The target is the large ribosomal subunit protein bL21 from Planctomycetota.

Target sequence: MYAIICDGGRQYKVTEGLLVDIDYRETAETGDSIEFDRVLAIGADTGLKLGHPNVSGAKVTAEVVGLEQGKKVFIQKFSRRKNYDARTGHRQKYTRIVIKSINA

Starting nanobody, the template for trial 1, with both chains numbered sequentially: QVQLQESGGGLVQAGGSLRLSCKASGITFPIDYETWYRQAPGKERELVALIRSKGSIVTVDSVKGRFTISRDNVQNTVYLEMNNLKPEDTAVYYCNAYVKAINRDYWGQGTQVTVSS

No design described here was ever made or assayed; the structures and the effects on binding are all computed.

Trial 1 cast the paired mutations valine 58 to glycine and lysine 100 to methionine as a downgrade to predicted binding, and a large one. In the template, Val58 in CDR2 packed against the target's Glu63, Val98 and Lys100, while the side chain of the binder's Lys100 in CDR3 hydrogen-bonded to the backbone of the target's Leu67. The variant could not be placed reliably on the target. Glycine has no side chain to fill the Val58 contact, which may have contributed. The template was kept.

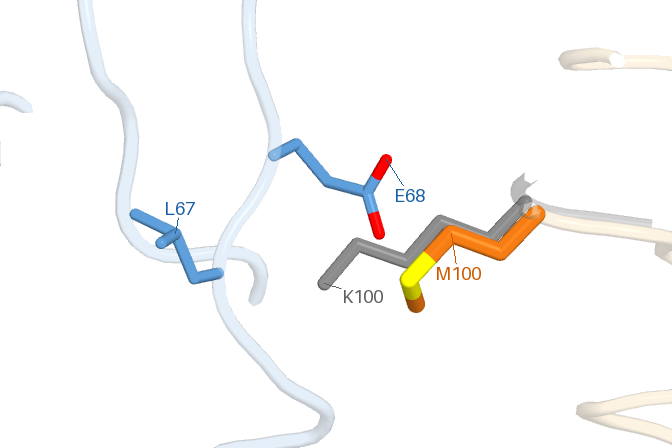
Lysine 100 to methionine laid onto the template pose, with the old side chain gray, the new one orange and the target's Leu67 and Glu68 blue. Throughout, dashed lines are the polar contacts of just the one model drawn; the discussion ignores those that don't recur across predictions.

In trial 2, owing to arginine 52 to threonine and valine 58 to isoleucine, the complex was predicted to weaken greatly. Arg52, in CDR2, had packed on the target's Thr30, formed a salt bridge with Glu63 and hydrogen-bonded to the backbone of Val64. No trustworthy pose came out for the variant. Threonine carries no charge to pair with Glu63, a possible cause, but the share of each mutation stayed unresolved. The template did not change.

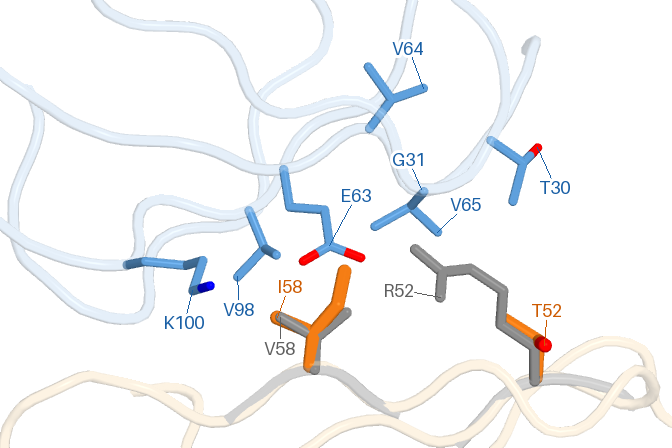
Arginine 52 to threonine and valine 58 to isoleucine laid onto the template pose, near the target's Thr30, Glu63, Val64 and Val98.

Trial 3, proline 30 to serine, tyrosine 33 to leucine and lysine 100 to arginine on the target: probable impairment, predicted to be large. Pro30 in CDR1 had no steady contact with the target. Tyr33, also in CDR1, packed on the target's Val65 and hydrogen-bonded to Arg96. The new contacts could not be modelled with confidence. Leucine cannot form a side-chain hydrogen bond, so losing the link to Arg96 was a plausible part of the cost. The template stood.

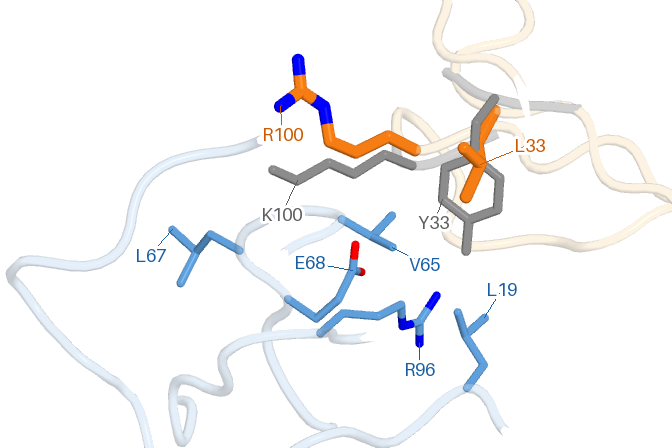
Tyrosine 33 to leucine and lysine 100 to arginine laid onto the template pose, near the target's Val65, Leu67, Glu68 and Arg96.

Under tyrosine 33 to glutamate and arginine 52 to leucine in trial 4, predicted affinity for the target went down sharply. The mutations removed the aromatic ring beside the target's Val65 and the positive charge paired with its Glu63. The prediction gave no dependable view of what replaced them. Leucine, being uncharged, could not have preserved the salt bridge, which may have mattered. The template was retained.

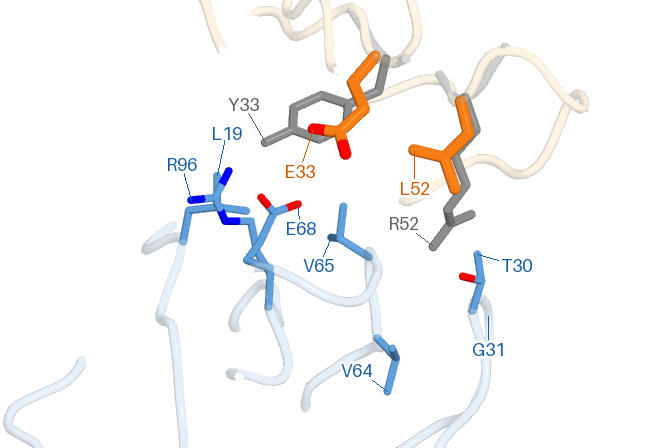
Tyrosine 33 to glutamate and arginine 52 to leucine laid onto the template pose, near the target's Thr30, Val64, Val65 and Arg96.

Due to serine 56 to histidine and tyrosine 98 to arginine in trial 5, the interaction was predicted to be reinforced. Ser56 in CDR2 had made no steady contact; His56 packed on the target's Gly31 and hydrogen-bonded to Glu63. In CDR3, Tyr98 had packed on and hydrogen-bonded to the target's Glu68, whereas Arg98 formed a salt bridge with it, despite lying near the like-charged Arg96. The opposite charges of Arg98 and Glu68 probably helped, although the two mutations were not separated. This variant became the template.

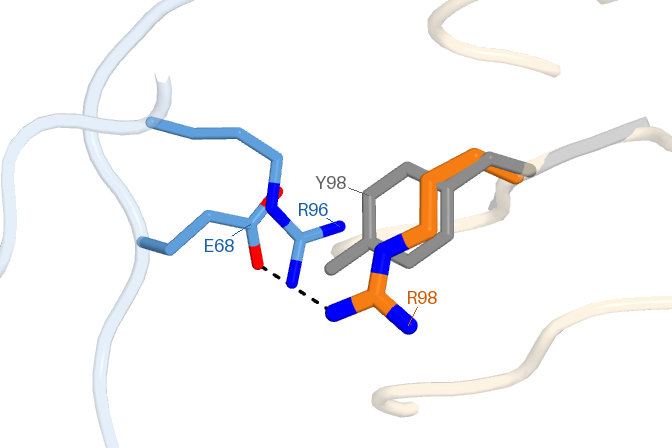
Tyrosine 98 to arginine, with the target's Glu68 and Arg96.

For binding to the target, leucine 50 to phenylalanine, arginine 52 to lysine and histidine 56 to isoleucine were predicted in trial 6 to be highly detrimental. All three positions are in CDR2. Leu50 had packed on the target's Val65, but Phe50 packed on Lys100. Lys52 formed a salt bridge with the target's Glu16, and Ile56 packed on that same residue. The binder had settled in a different pose, so the loss could not be traced to one mutation. The template from trial 5 stayed.

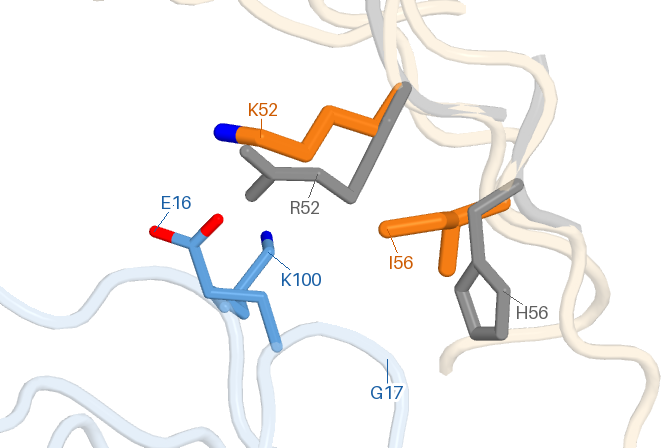
Arginine 52 to lysine and histidine 56 to isoleucine, with the old binder laid onto the new pose, near the target's Glu16, Gly17 and Lys100.

Trial 7 cast leucine 50 to lysine and threonine 59 to valine as a downgrade to predicted binding, again a large one. Leu50 packed on the target's Val65; Thr59, at the end of CDR2, made only slight contact with the target's Lys100. The variant's pose was too uncertain to read. A charged lysine probably suited the nonpolar Val65 poorly. The template was unchanged.

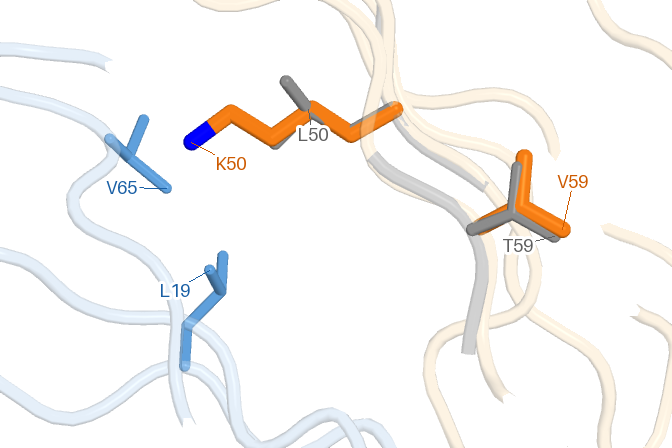
Leucine 50 to lysine and threonine 59 to valine laid onto the template pose, near the target's Leu19 and Val65.

In trial 8, owing to leucine 50 to phenylalanine and arginine 98 to alanine, the complex was predicted to weaken greatly. The first mutation enlarged the side chain facing the target's Val65; the second removed the partner of Glu68. Where the new residues would sit remained unclear. Alanine has no charge with which to keep the salt bridge, a likely contributor. The template was kept.

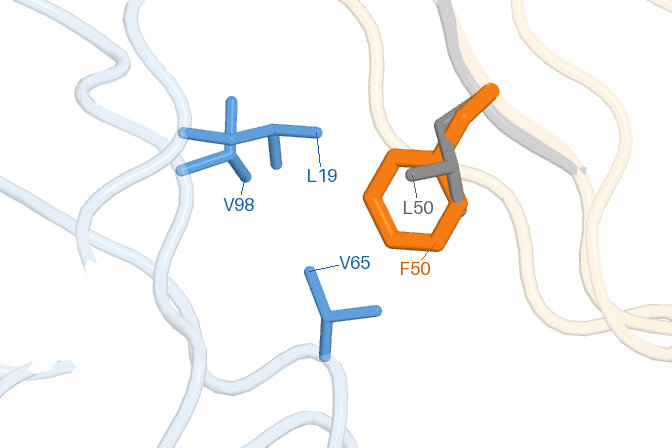
Leucine 50 to phenylalanine laid onto the template pose, near the target's Leu19, Val65 and Val98.

Trial 9, histidine 56 to glutamine and valine 58 to isoleucine on the target: probable improvement. Gln56 lost the contacts His56 had made with the target's Gly31 and Glu63. Ile58 kept the packing of Val58 on Glu63, Val98 and Lys100 and added Val65. The larger nonpolar side chain may have more than offset the loss at position 56, although the same change at position 58 had accompanied a large predicted drop in trial 2. The variant became the template.

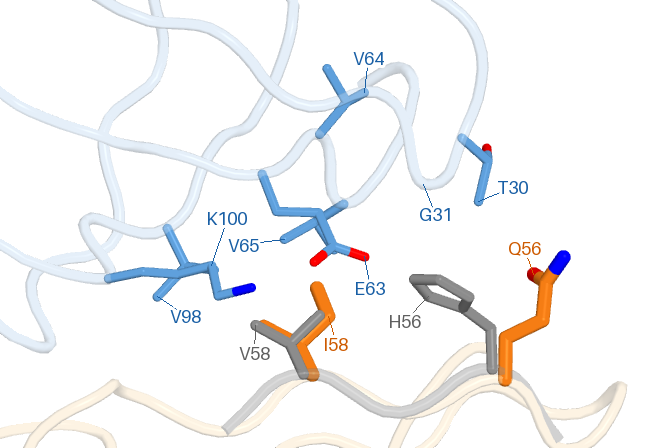
Histidine 56 to glutamine and valine 58 to isoleucine, near the target's Gly31, Glu63, Val65 and Val98.

Under arginine 52 to serine and threonine 59 to aspartate in trial 10, predicted affinity for the target held steady. Arg52 had packed on the target's Thr30 and hydrogen-bonded to the backbone of Val64 and Val65; Ser52 had no steady contact. Asp59 gained a salt bridge with the target's Lys100 and a hydrogen bond to it through its own backbone. Gln56 gained contacts with Thr30, while Ile58 stopped packing on Lys100. The gains and losses plausibly balanced. The variant was not carried forward.

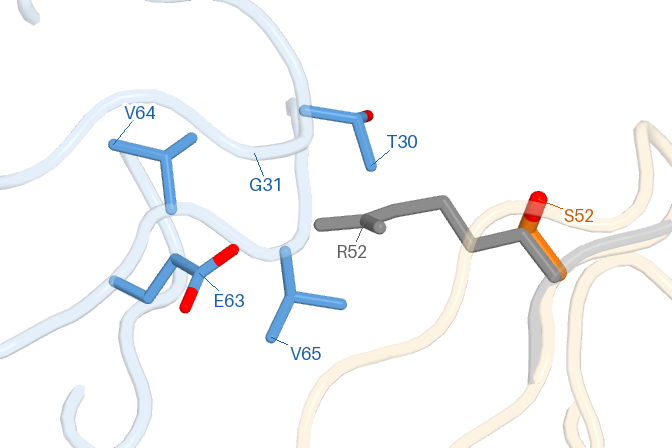
Arginine 52 to serine, near the target's Thr30, Gly31, Glu63, Val64 and Val65.

Due to arginine 52 to glutamate and isoleucine 58 to threonine in trial 11, the interaction was predicted to be badly undermined. Ile58 had packed on the target's Glu63, Val65, Val98 and Lys100. The variant yielded no reliable set of contacts. Glutamate brought a negative charge towards a site containing Glu63, and repulsion may have contributed, as may the smaller, more polar Thr58. The template from trial 9 remained.

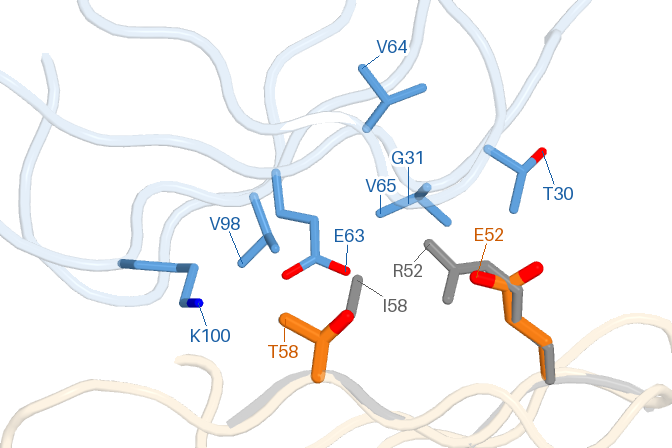
Arginine 52 to glutamate and isoleucine 58 to threonine laid onto the template pose, near the target's Glu63, Val64, Val65 and Val98.

For binding to the target, arginine 52 to threonine, glutamine 56 to histidine and asparagine 103 to arginine were predicted in trial 12 to be beneficial. Thr52 retained only slight contact with the target's Thr30. His56 packed on Thr30 and Gly31 and hydrogen-bonded to Glu63. In CDR3, Asn103 had made only slight contact with the target's Gln69; Arg103 packed on Arg91 despite the like charge. The binder's Lys100 no longer packed on Glu68. The polar contacts of His56 may have helped, but no single mutation could be credited. The variant became the template.

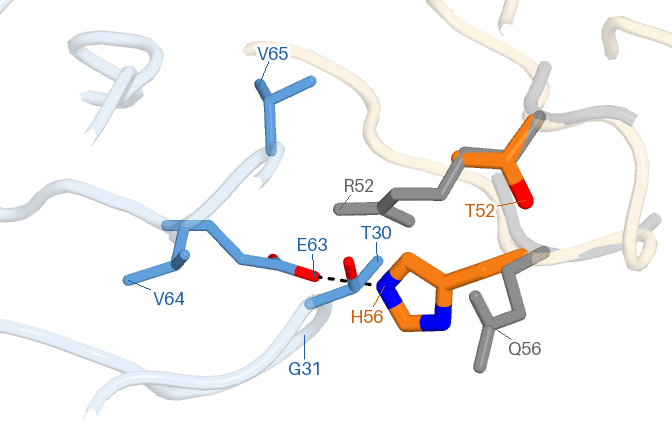
Arginine 52 to threonine and glutamine 56 to histidine, near the target's Thr30, Gly31 and Glu63.

Trial 13 cast tyrosine 33 to tryptophan and isoleucine 57 to methionine as a downgrade to predicted binding, and a large one. Trp33 still packed on the target's Val65, and also on Glu68 and Arg96, but the hydrogen bond to Arg96 was gone. Position 57 in CDR2 made the same slight contact with Glu63 before and after. The lost hydrogen bond was a plausible cause, since aromatic packing persisted. The template was retained.

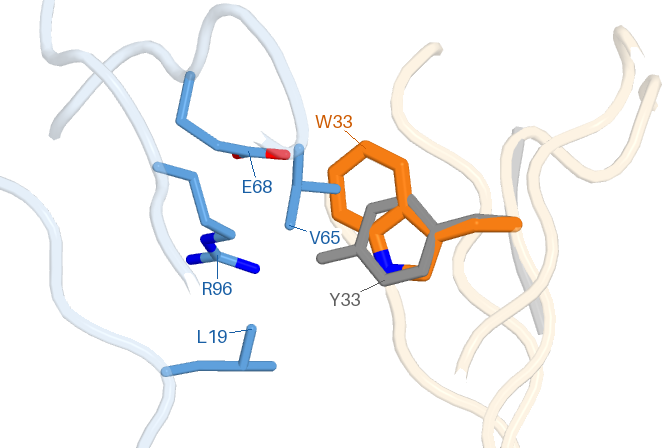
Tyrosine 33 to tryptophan, near the target's Val65, Glu68 and Arg96.

In trial 14, owing to tyrosine 33 to aspartate and lysine 100 to arginine, the complex was predicted to weaken greatly. Asp33 kept only marginal contact with the target's Val65 and lost the hydrogen bond to Arg96. Arg100 formed a salt bridge with Glu68 but gave up the hydrogen bond to the backbone of Leu67, and Arg103 ceased to pack on Arg91. The small, charged aspartate probably replaced the tyrosine ring poorly. The template stood.

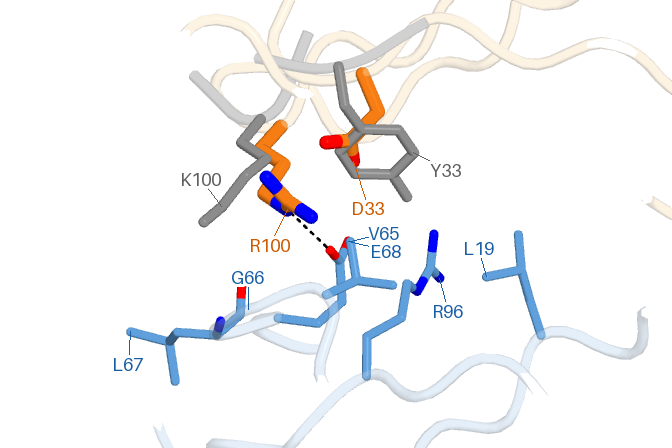
Tyrosine 33 to aspartate and lysine 100 to arginine, near the target's Val65, Leu67, Glu68 and Arg96.

Trial 15, tyrosine 33 to valine and arginine 103 to glutamine on the target: probable impairment, predicted to be large. The template's Tyr33 contacts with Val65 and Arg96, and its Arg103 packing on the target's Arg91, were both put at stake. The resulting pose was not dependable. Valine is nonpolar and could not have kept the hydrogen bond to Arg96, a likely part of the cost; the effect of Gln103 was unclear. The template did not change.

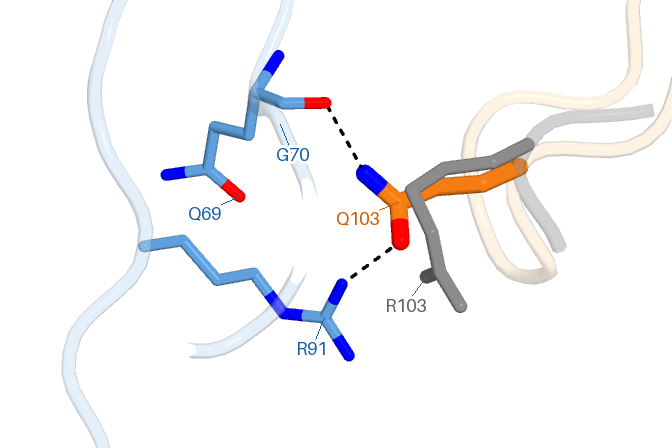
Arginine 103 to glutamine, near the target's Gln69, Gly70 and Arg91.

Under isoleucine 57 to phenylalanine, isoleucine 58 to lysine and arginine 103 to lysine in trial 16, predicted affinity for the target went down sharply. Ile57 had touched the target's Glu63 only slightly, whereas Ile58 packed on Glu63, Val65, Val98 and Lys100. The variant's contacts could not be established. Lysine at position 58 probably fitted badly beside the nonpolar valines and the target's own Lys100. The template was kept.

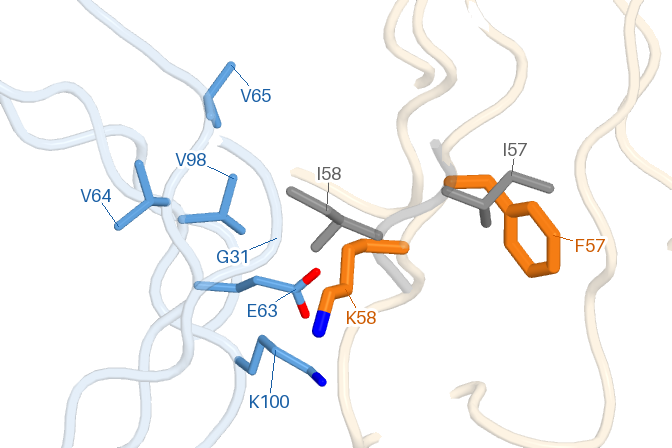
Isoleucine 57 to phenylalanine and isoleucine 58 to lysine laid onto the template pose, near the target's Glu63, Val65, Val98 and Lys100.

Due to tyrosine 33 to glutamate and arginine 98 to serine in trial 17, the interaction was predicted to be badly undermined. These mutations replaced the ring packed on the target's Val65 and the positive charge paired with Glu68. No firm pose emerged. Serine is uncharged and could not have maintained the salt bridge, which plausibly contributed. The template from trial 12 remained.

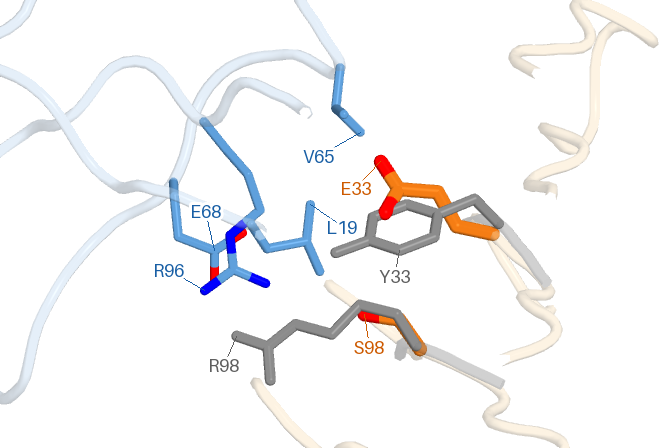
Tyrosine 33 to glutamate and arginine 98 to serine, near the target's Val65, Glu68 and Arg96.

The best design overall was the variant from trial 12, predicted to bind far better than the starting nanobody. It differed by arginine 52 to threonine, serine 56 to histidine, valine 58 to isoleucine, tyrosine 98 to arginine and asparagine 103 to arginine.

Final sequence: QVQLQESGGGLVQAGGSLRLSCKASGITFPIDYETWYRQAPGKERELVALITSKGHIITVDSVKGRFTISRDNVQNTVYLEMNNLKPEDTAVYYCNARVKAIRRDYWGQGTQVTVSS

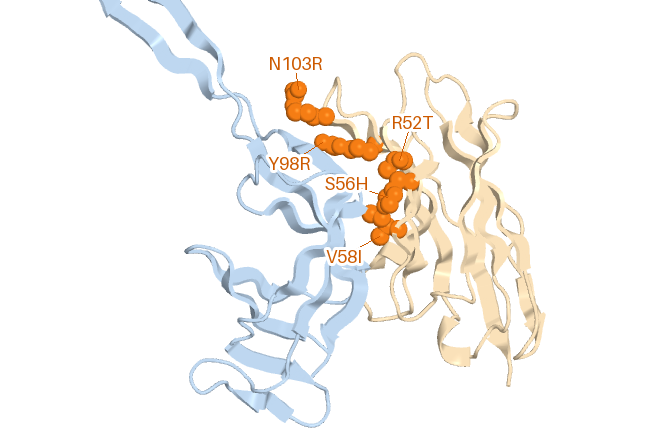
The whole final complex, with the target pale blue, the binder pale orange and the side chains that differ from the start shown as orange spheres.

For this target, the predictions favored a tyrosine at position 33, packed on Val65 and hydrogen-bonded to Arg96. Every replacement tried there, whether aliphatic, acidic or tryptophan, accompanied a large predicted loss, though always alongside another mutation. Position 50 favored leucine against Val65 over phenylalanine or lysine, and position 58 favored a bulky nonpolar residue, with isoleucine in the best design; glycine, threonine and lysine all appeared in much weaker variants. Position 98 favored arginine opposite Glu68. Lysine at position 100, reaching the backbone of Leu67, was best left alone, as methionine and arginine both came with large losses.

Other positions were less clear-cut. Histidine at position 56 twice accompanied a predicted gain, yet glutamine was also tolerated. Position 52 did not require arginine once the surrounding residues had changed, but glutamate there, near Glu63, looked unwise. Arginine at position 103 appeared in the best design, with its own contribution unproven. The framework residues Leu47, Asp61 and Ser62, which contacted the target's Gly17, Lys100 and Glu16 respectively, were never varied, so their importance remained an expectation. Overall, the predictions favored nonpolar side chains against Val65 and Val98, a positive charge facing Glu68, and avoiding charged residues at positions 50 and 58.